Researcher: The target is a DUF3987 domain-containing protein from Bacteroidales: RIIRKVATFDFKGKEQPMELTFSREAHRKLCQWKESVNNAIYSATESEAEKAVCGKLEIYLMRFCLIIRVMKDICTGESAAMIDTGSAEAAIELVEYFREMENRVIRVSLSGNLDKRQSELLDALPYDFRTSDAIDIGRAVGMSESTVKRFLKNTAIFRKEEHGRYTKMSCDP

The starting design is a 67-residue minibinder: GRKEEIIELILQRQEALLRAISKLHRSFKKEAREYGRSEEKIELLDDIHRLVKDLIREDSEEELEAI

Predicted starting complex, target first:
Amino acid sequence: RIIRKVATFDFKGKEQPMELTFSREAHRKLCQWKESVNNAIYSATESEAEKAVCGKLEIYLMRFCLIIRVMKDICTGESAAMIDTGSAEAAIELVEYFREMENRVIRVSLSGNLDKRQSELLDALPYDFRTSDAIDIGRAVGMSESTVKRFLKNTAIFRKEEHGRYTKMSCDP
Amino acid sequence: GRKEEIIELILQRQEALLRAISKLHRSFKKEAREYGRSEEKIELLDDIHRLVKDLIREDSEEELEAI
Repeated sequence: RIIRKVATFDFKGKEQPMELTFSREAHRKLCQWKESVNNAIYSATESEAEKAVCGKLEIYLMRFCLIIRVMKDICTGESAAMIDTGSAEAAIELVEYFREMENRVIRVSLSGNLDKRQSELLDALPYDFRTSDAIDIGRAVGMSESTVKRFLKNTAIFRKEEHGRYTKMSCDP
Repeated sequence: GRKEEIIELILQRQEALLRAISKLHRSFKKEAREYGRSEEKIELLDDIHRLVKDLIREDSEEELEAI
């Protein structure tokens, strides 16, 4: 039995802390989900937008857990002792709509935010290339070595195959 | 182009969430009636559903205004 305290806001924006109690299995599922989100975002880039998405998803998850608890209490007439596995799974399912769509929004935003030099570098790069190749081409379009290396960390555009080697991701709609 | 694509994704997310919350709300109302809950408790579930939908719409509206 796991107890977590969650800060929430009422519909007027005032913070109101609430205590949520989770069964051991429900807590494990939430932790597993959190790890999967962190791993996916961390492997992509270290951008501030992606870190903000991770925090946003955790807030939504706790809010949906709270909403589900309140609705169950109303349904049964009992004060729920803890969030069970089924409720945790329902909350995760709701948050996954955010996760999938947020990833799409980030991918579209990153693709559309390329400046002229980044676009020129991307167009000049072969499908499969080494970091050194990218640095050489980037220099020809006016990008510093450090700027090129930062650009290569963009996992919406590049996949790191091994140390120093990348491939270009397909064009996504 | 890009701006319109982001707008469409945000609206698709909003619609999916509203549908999922409404499905959950219908399930809870059915269960509450099977438990014999009073009309007051059914109305409370309706109120919560409305407030959650408003929150989802407000979140999407804020995101759209930032574009």

Where does it sit?

Modeller: Along a mostly helical surface. Binder helix 1 runs from target G112 and V108, past Y97 and F98, to M71 and C75. Helix 2 returns over target I74, M71 and I67 toward Y60 and K56. All structures and outcomes here are computed, not measured. Each design modifies the best so far, the parent, and its replacements carry forward only if it improves on that parent.

Researcher: What do E31S and K41A do?

Modeller: They are predicted to stabilize the complex, making this design the parent. Binder E31 in helix 1 lies against target C75, and K41 in helix 2 against target I74; their replacements only graze those residues. Long, charged side chains may suit this nonpolar patch poorly, though neither replacement is assessed alone.

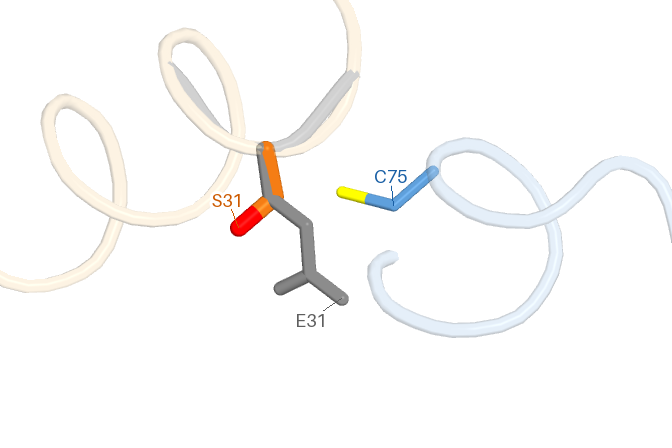
E31S beside target C75, with the old binder overlaid on the new pose, the old side chain gray, the new one orange and target residues blue. Throughout, dashed lines are the polar contacts of just the one model drawn; the text follows the consensus of the predictions, so the two can differ.

Researcher: What about L9D, A16S and L44A?

Modeller: Predicted binding is greatly reduced, and no reliable placement emerges. In the parent, L9 rests on target R104, V105 and V108, A16 on target Y97, and L44 on target I74. Burying aspartate beside valines is probably costly, and the other replacements may compound the loss.

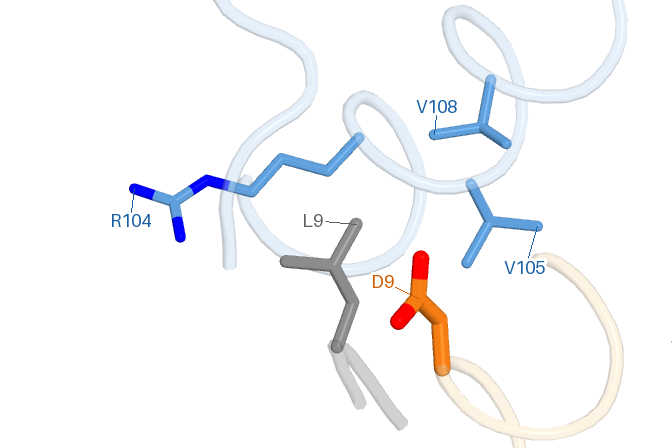
L9D with target R104, V105 and V108.

Researcher: And R2N, E43D and L44Q?

Modeller: Together they are predicted to be neutral, so the parent stays. Binder R2 hydrogen-bonds to the backbone of target G112, whereas N2 merely brushes target V108. Position 43 has no lasting contact either way, and Q44 still meets target I74, suggesting that this position tolerates a polar side chain.

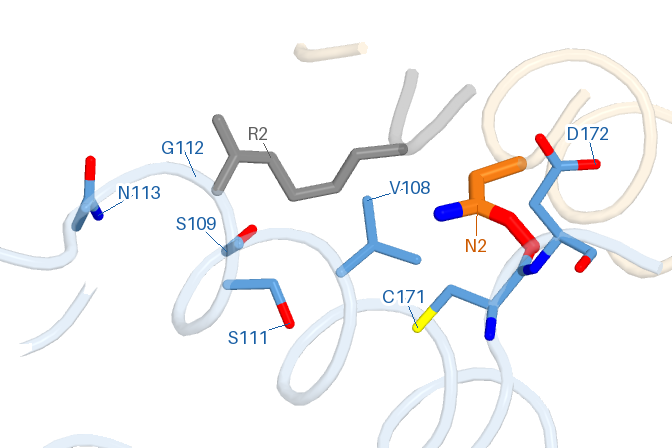
R2N near target V108, S109, G112 and N113.

Researcher: Suppose R2N comes with L9V.

Modeller: Predicted affinity is lower. The bond to target G112 disappears again, and V9 keeps target R104 and V105 but loses V108. Although binder L51 gains contact with target F11, valine may be too short to cover the patch that leucine spans.

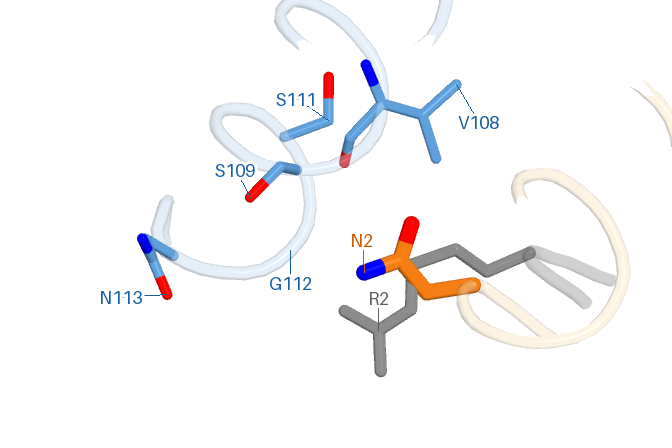
R2N alongside target V108, S109 and G112.

Researcher: How do R2Q, F28Q and I48V fare?

Modeller: They are expected to hurt badly, leaving the binder's position uncertain. The parent's F28 covers target M71, K72 and C75, while I48 reaches the same methionine from helix 2. A polar amide and a shorter branch plausibly weaken this hydrophobic cluster, but R2Q may contribute too.

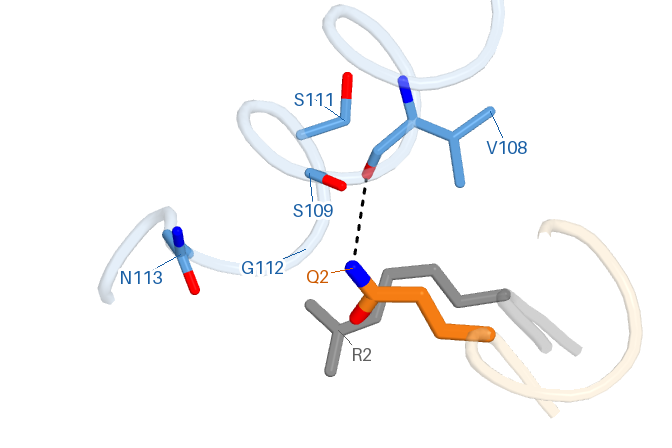
R2Q with target V108, G112 and N113.

Researcher: What happens with L9A and F28M?

Modeller: The pair is predicted to destabilize the complex severely. Binder A9 loses target R104, and binder E5 loses target V108, despite new contacts elsewhere. M28 retains the ring's partners. Alanine and a flexible methionine may simply fill these sites less well than leucine and a broad ring.

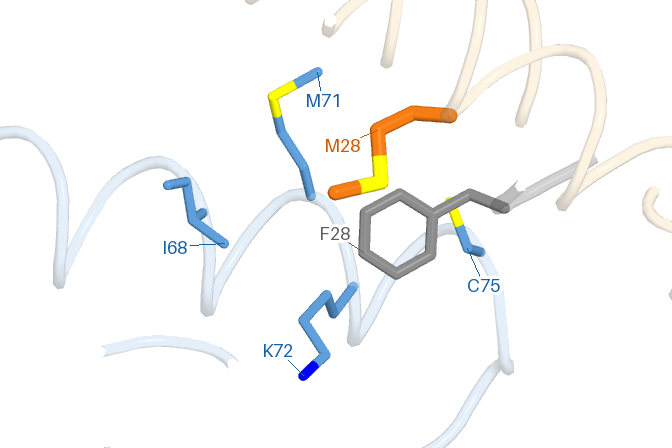
F28M among target I68, M71, K72 and C75.

Researcher: And L24F, Y35F and L45I?

Modeller: That design is predicted to be strongly deleterious. Binder residue 24 shifts from target I68 to A90, E93 and L94, while residue 35 loses target T76. Binder residues 45 and 25 both part from target M71, so poorer coverage of that methionine is one possible cause.

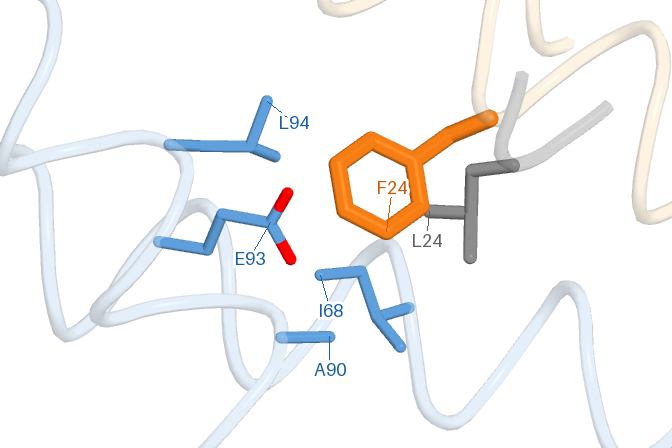
L24F with target I68, A90, E93 and L94.

Researcher: What of F28L, I48D and D59Q?

Modeller: Predicted affinity is far lower, with no trustworthy bound arrangement. I48D puts a carboxylate where isoleucine meets target M71, which is likely unfavorable. The design also removes the ring beside that methionine and changes the binder aspartate that hydrogen-bonds to target Y60, so the blame cannot be divided.

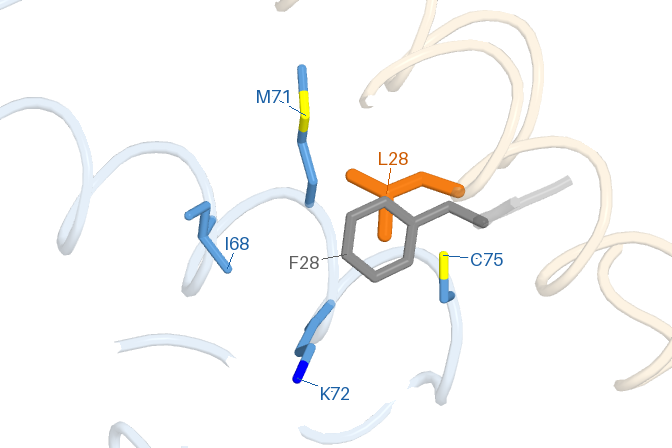
F28L near target M71, K72 and C75.

Researcher: How about R2N, I6V and A16G?

Modeller: Predicted binding is improved, and all three helix 1 replacements enter the parent. Binder N2 now hydrogen-bonds to the target backbone at V108 and S109, and V6 touches both residues, where I6 meets only V108. G16 nearly relinquishes target Y97. Since N2 lacks these bonds in earlier designs, the smaller side chains at 6 and 16 may let the helix settle differently.

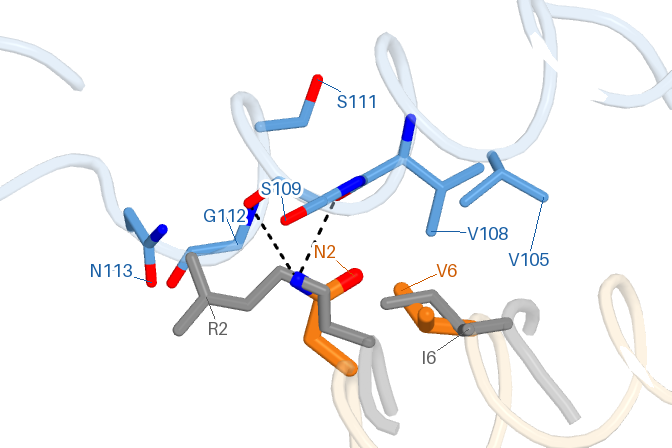
R2N and I6V with target V105, V108, S109 and G112.

Researcher: What follows from R37K and A41M?

Modeller: They are expected to hurt. In the binder's loop, K37 stays against target C75 and T76 but lacks arginine's hydrogen bond to the backbone of target I74. Binder M41 makes fuller contact with I74. The lost bond, the added bulk or both could be responsible.

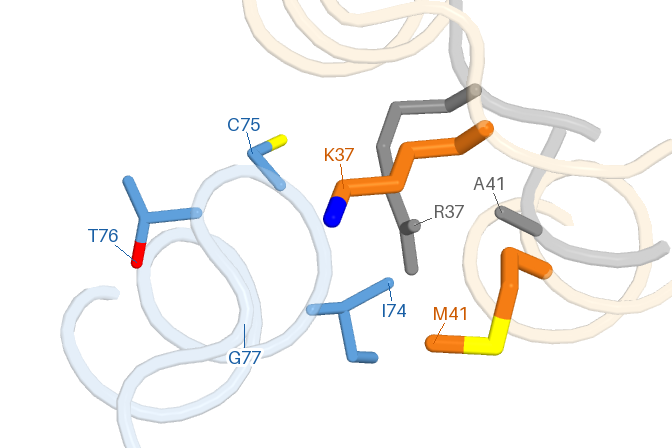
R37K and A41M beside target I74, C75 and T76.

Researcher: And N2L with L17M?

Modeller: Predicted binding is sharply reduced. Binder L2 still touches target V108 and G112, but its side chain cannot hydrogen-bond, and binder V6 loses target S109. Residue 17 moves from target Y97 to F64 and F98. Losing the polar anchor at the helix tip is a plausible explanation.

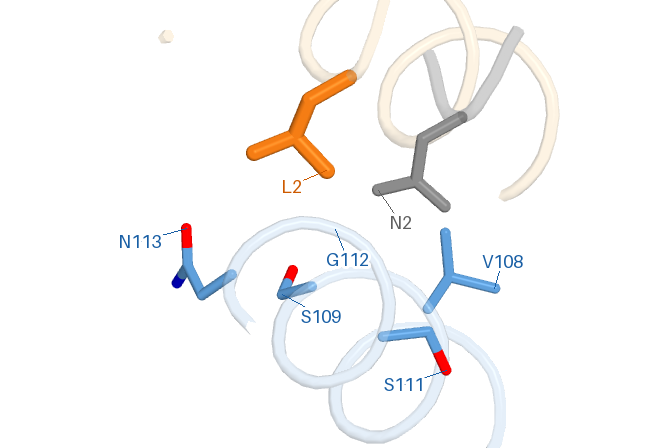
N2L with target V108, S109 and G112.

Researcher: What do L9Y, Y35V and D59V give?

Modeller: Much lower predicted affinity, and no dependable structure of the complex. Tyrosine may be too bulky for leucine's place against target V105 and V108, and V59 cannot reproduce the hydrogen bond to target Y60. The parent's Y35 only skims target C75, so it has less contact to lose.

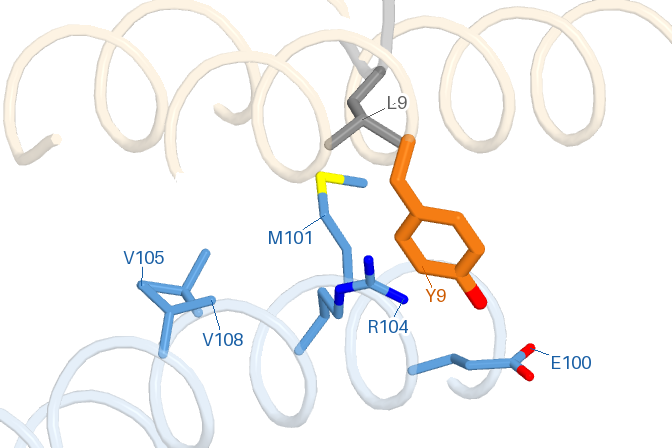
L9Y among target M101, R104, V105 and V108.

Researcher: How does L17V with E63L compare?

Modeller: It is predicted to be highly deleterious. Binder V17 touches target F98 as well as Y97, and L63 removes a negative charge near target E102, so the local contacts do not explain it. Farther away, binder N2 loses its bond to target V108 and E5 loses contact there, perhaps reflecting a shifted helix.

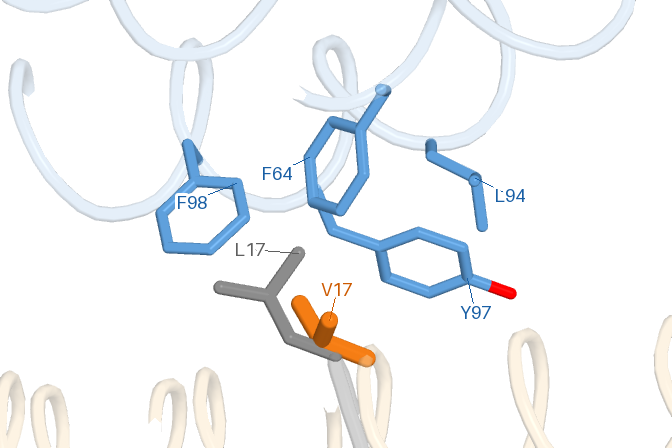
L17V with target F64, L94, Y97 and F98.

Researcher: What about Y35N and L55M?

Modeller: These are expected to help, and the design becomes the parent. Binder N35 hydrogen-bonds to the backbone of target C75, which tyrosine scarcely reaches. On helix 2, residue 55 switches from target F9 to F64, an aromatic partner suited to methionine's flexible, sulfur-containing chain. Binder D59 gains a salt bridge with target K56, while L24 loses target I68. Either replacement could supply the benefit.

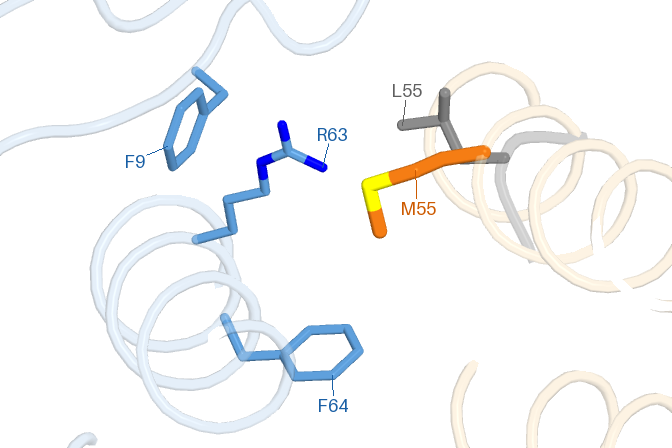
L55M near target F9, R63 and F64.

Researcher: And A41G with L45F?

Modeller: They are predicted to destabilize the complex greatly. Binder G41, like alanine, hardly meets target I74. F45 adds target C75 to M71 and I74, but binder H25 and S31 lose target M71 and C75, respectively. The ring may crowd its neighbors, and glycine may loosen helix 2.

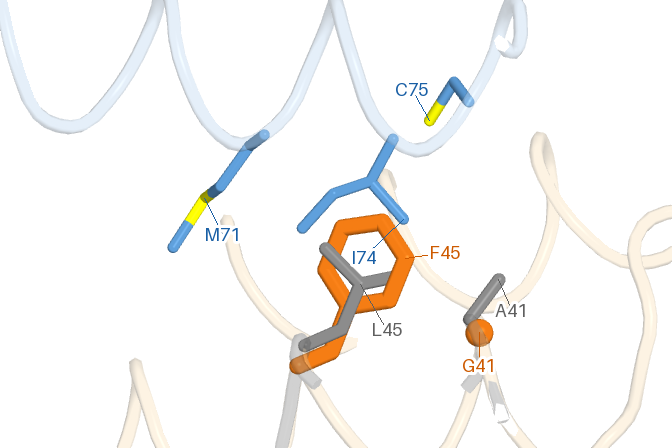
L45F and A41G with target M71, I74 and C75.

Researcher: Suppose L17M comes with E58R.

Modeller: Predicted binding is essentially unchanged, so neither is kept. Binder M17 retains target Y97 and F98 and adds F64, while the backbone hydrogen bond between binder Q12 and target Y97 disappears. Position 58 makes no persistent contact. This points toward N2L as the problem in the earlier pairing, although the parents differ.

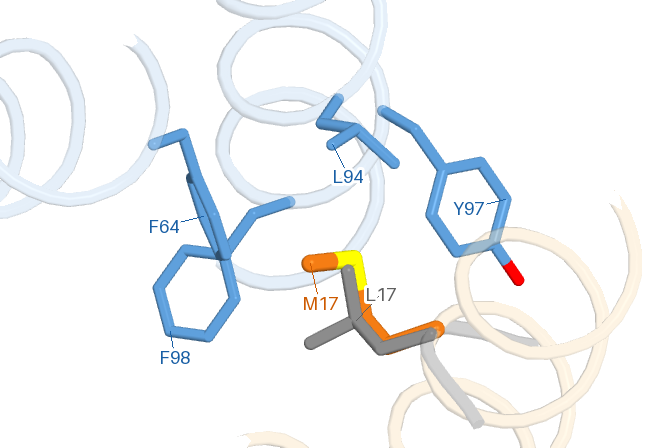
L17M among target F64, L94, Y97 and F98.

Researcher: What do R13P and A41V do?

Modeller: They are expected to hurt considerably. Binder residue 13 loses its salt bridge with target E102 and its contact with F98. Proline probably also distorts helix 1, consistent with binder N2 and E5 leaving target V108. Binder V41 makes fuller contact with target I74, without rescuing the design.

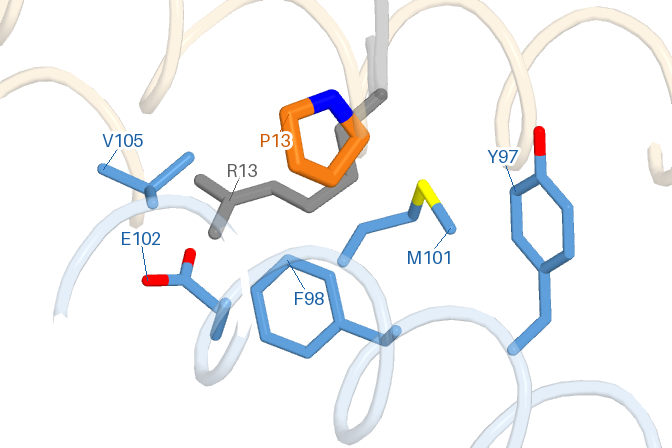
R13P beside target F98, M101, E102 and V105.

Researcher: How about L9M, R37Q and M55Q?

Modeller: Predicted affinity is much lower. Binder M9 loses target V105, Q37 loses target T76 and the backbone bond to I74, and Q55 trades target F64 for F9. The salt bridge from binder D59 to target K56 also goes. The damage may be spread across the interface.

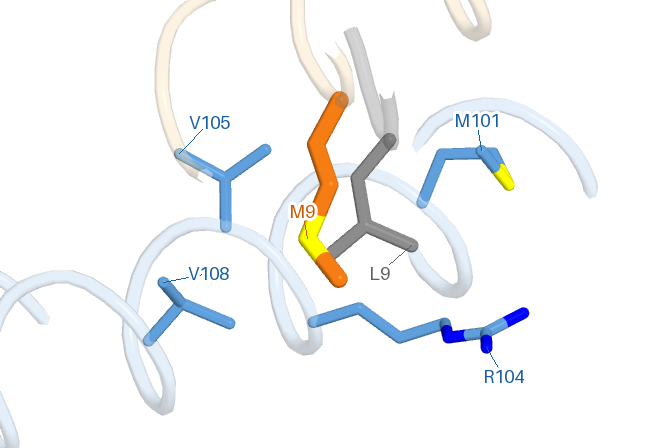
L9M with target M101, R104, V105 and V108.

Researcher: And E5R with H25T?

Modeller: The combination is predicted to be neutral, and the parent stands. Binder R5 still meets target V108 and T25 still meets target M71, while binder L24 and D59 pick up target I68 and F98, respectively. The contact at position 5 may depend more on side-chain carbons than on charge.

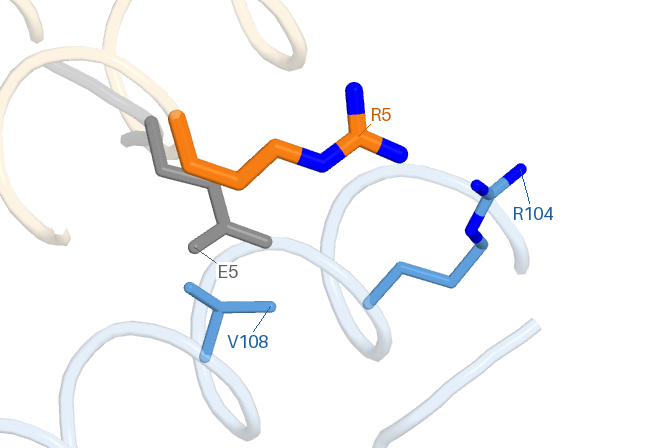
E5R near target R104 and V108.

Researcher: Which design is best overall?

Modeller: The one carrying R2N, I6V, A16G, E31S, Y35N, K41A and L55M. Its predicted binding is greatly improved over the start, and its interface is confidently modelled: GNKEEVIELILQRQEGLLRAISKLHRSFKKSARENGRSEEAIELLDDIHRLVKDMIREDSEEELEAI

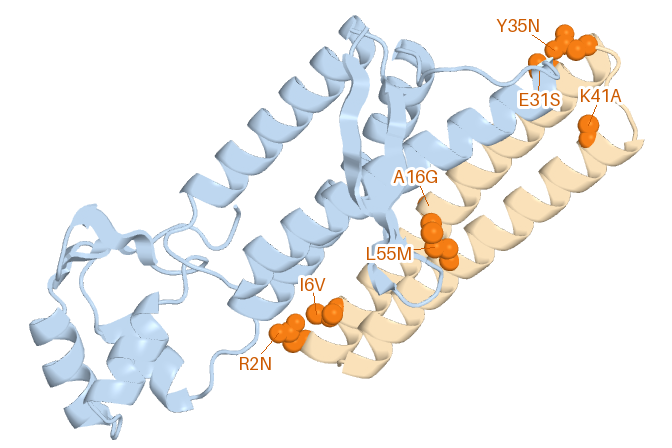
The whole final complex, with the target pale blue, the binder pale orange and side chains that differ from the start as orange spheres.

Researcher: What does this target want from a binder?

Modeller: The predictions favor closely fitted hydrophobic side chains, though the replacements come in groups and individual preferences are inferred. On helix 1, that means leucine at 9 against target V105 and V108, leucine or methionine at 17 against target Y97 and F98, and phenylalanine at 28 over target M71. On helix 2, L45 and I48 complete that cluster, and M55 meets target F64.

They also favor polar anchors: binder N2, N35 and R37 bonding to the target backbone, R13 pairing with target E102, and D59 with target K56 and Y60. Small residues suit binder positions 31 and 41, while 5, 25 and 44 appear more forgiving. The predictions argue against resizing binder L9, putting aspartate in hydrophobic patches, adding rings at 24 or 45, and placing proline within helix 1.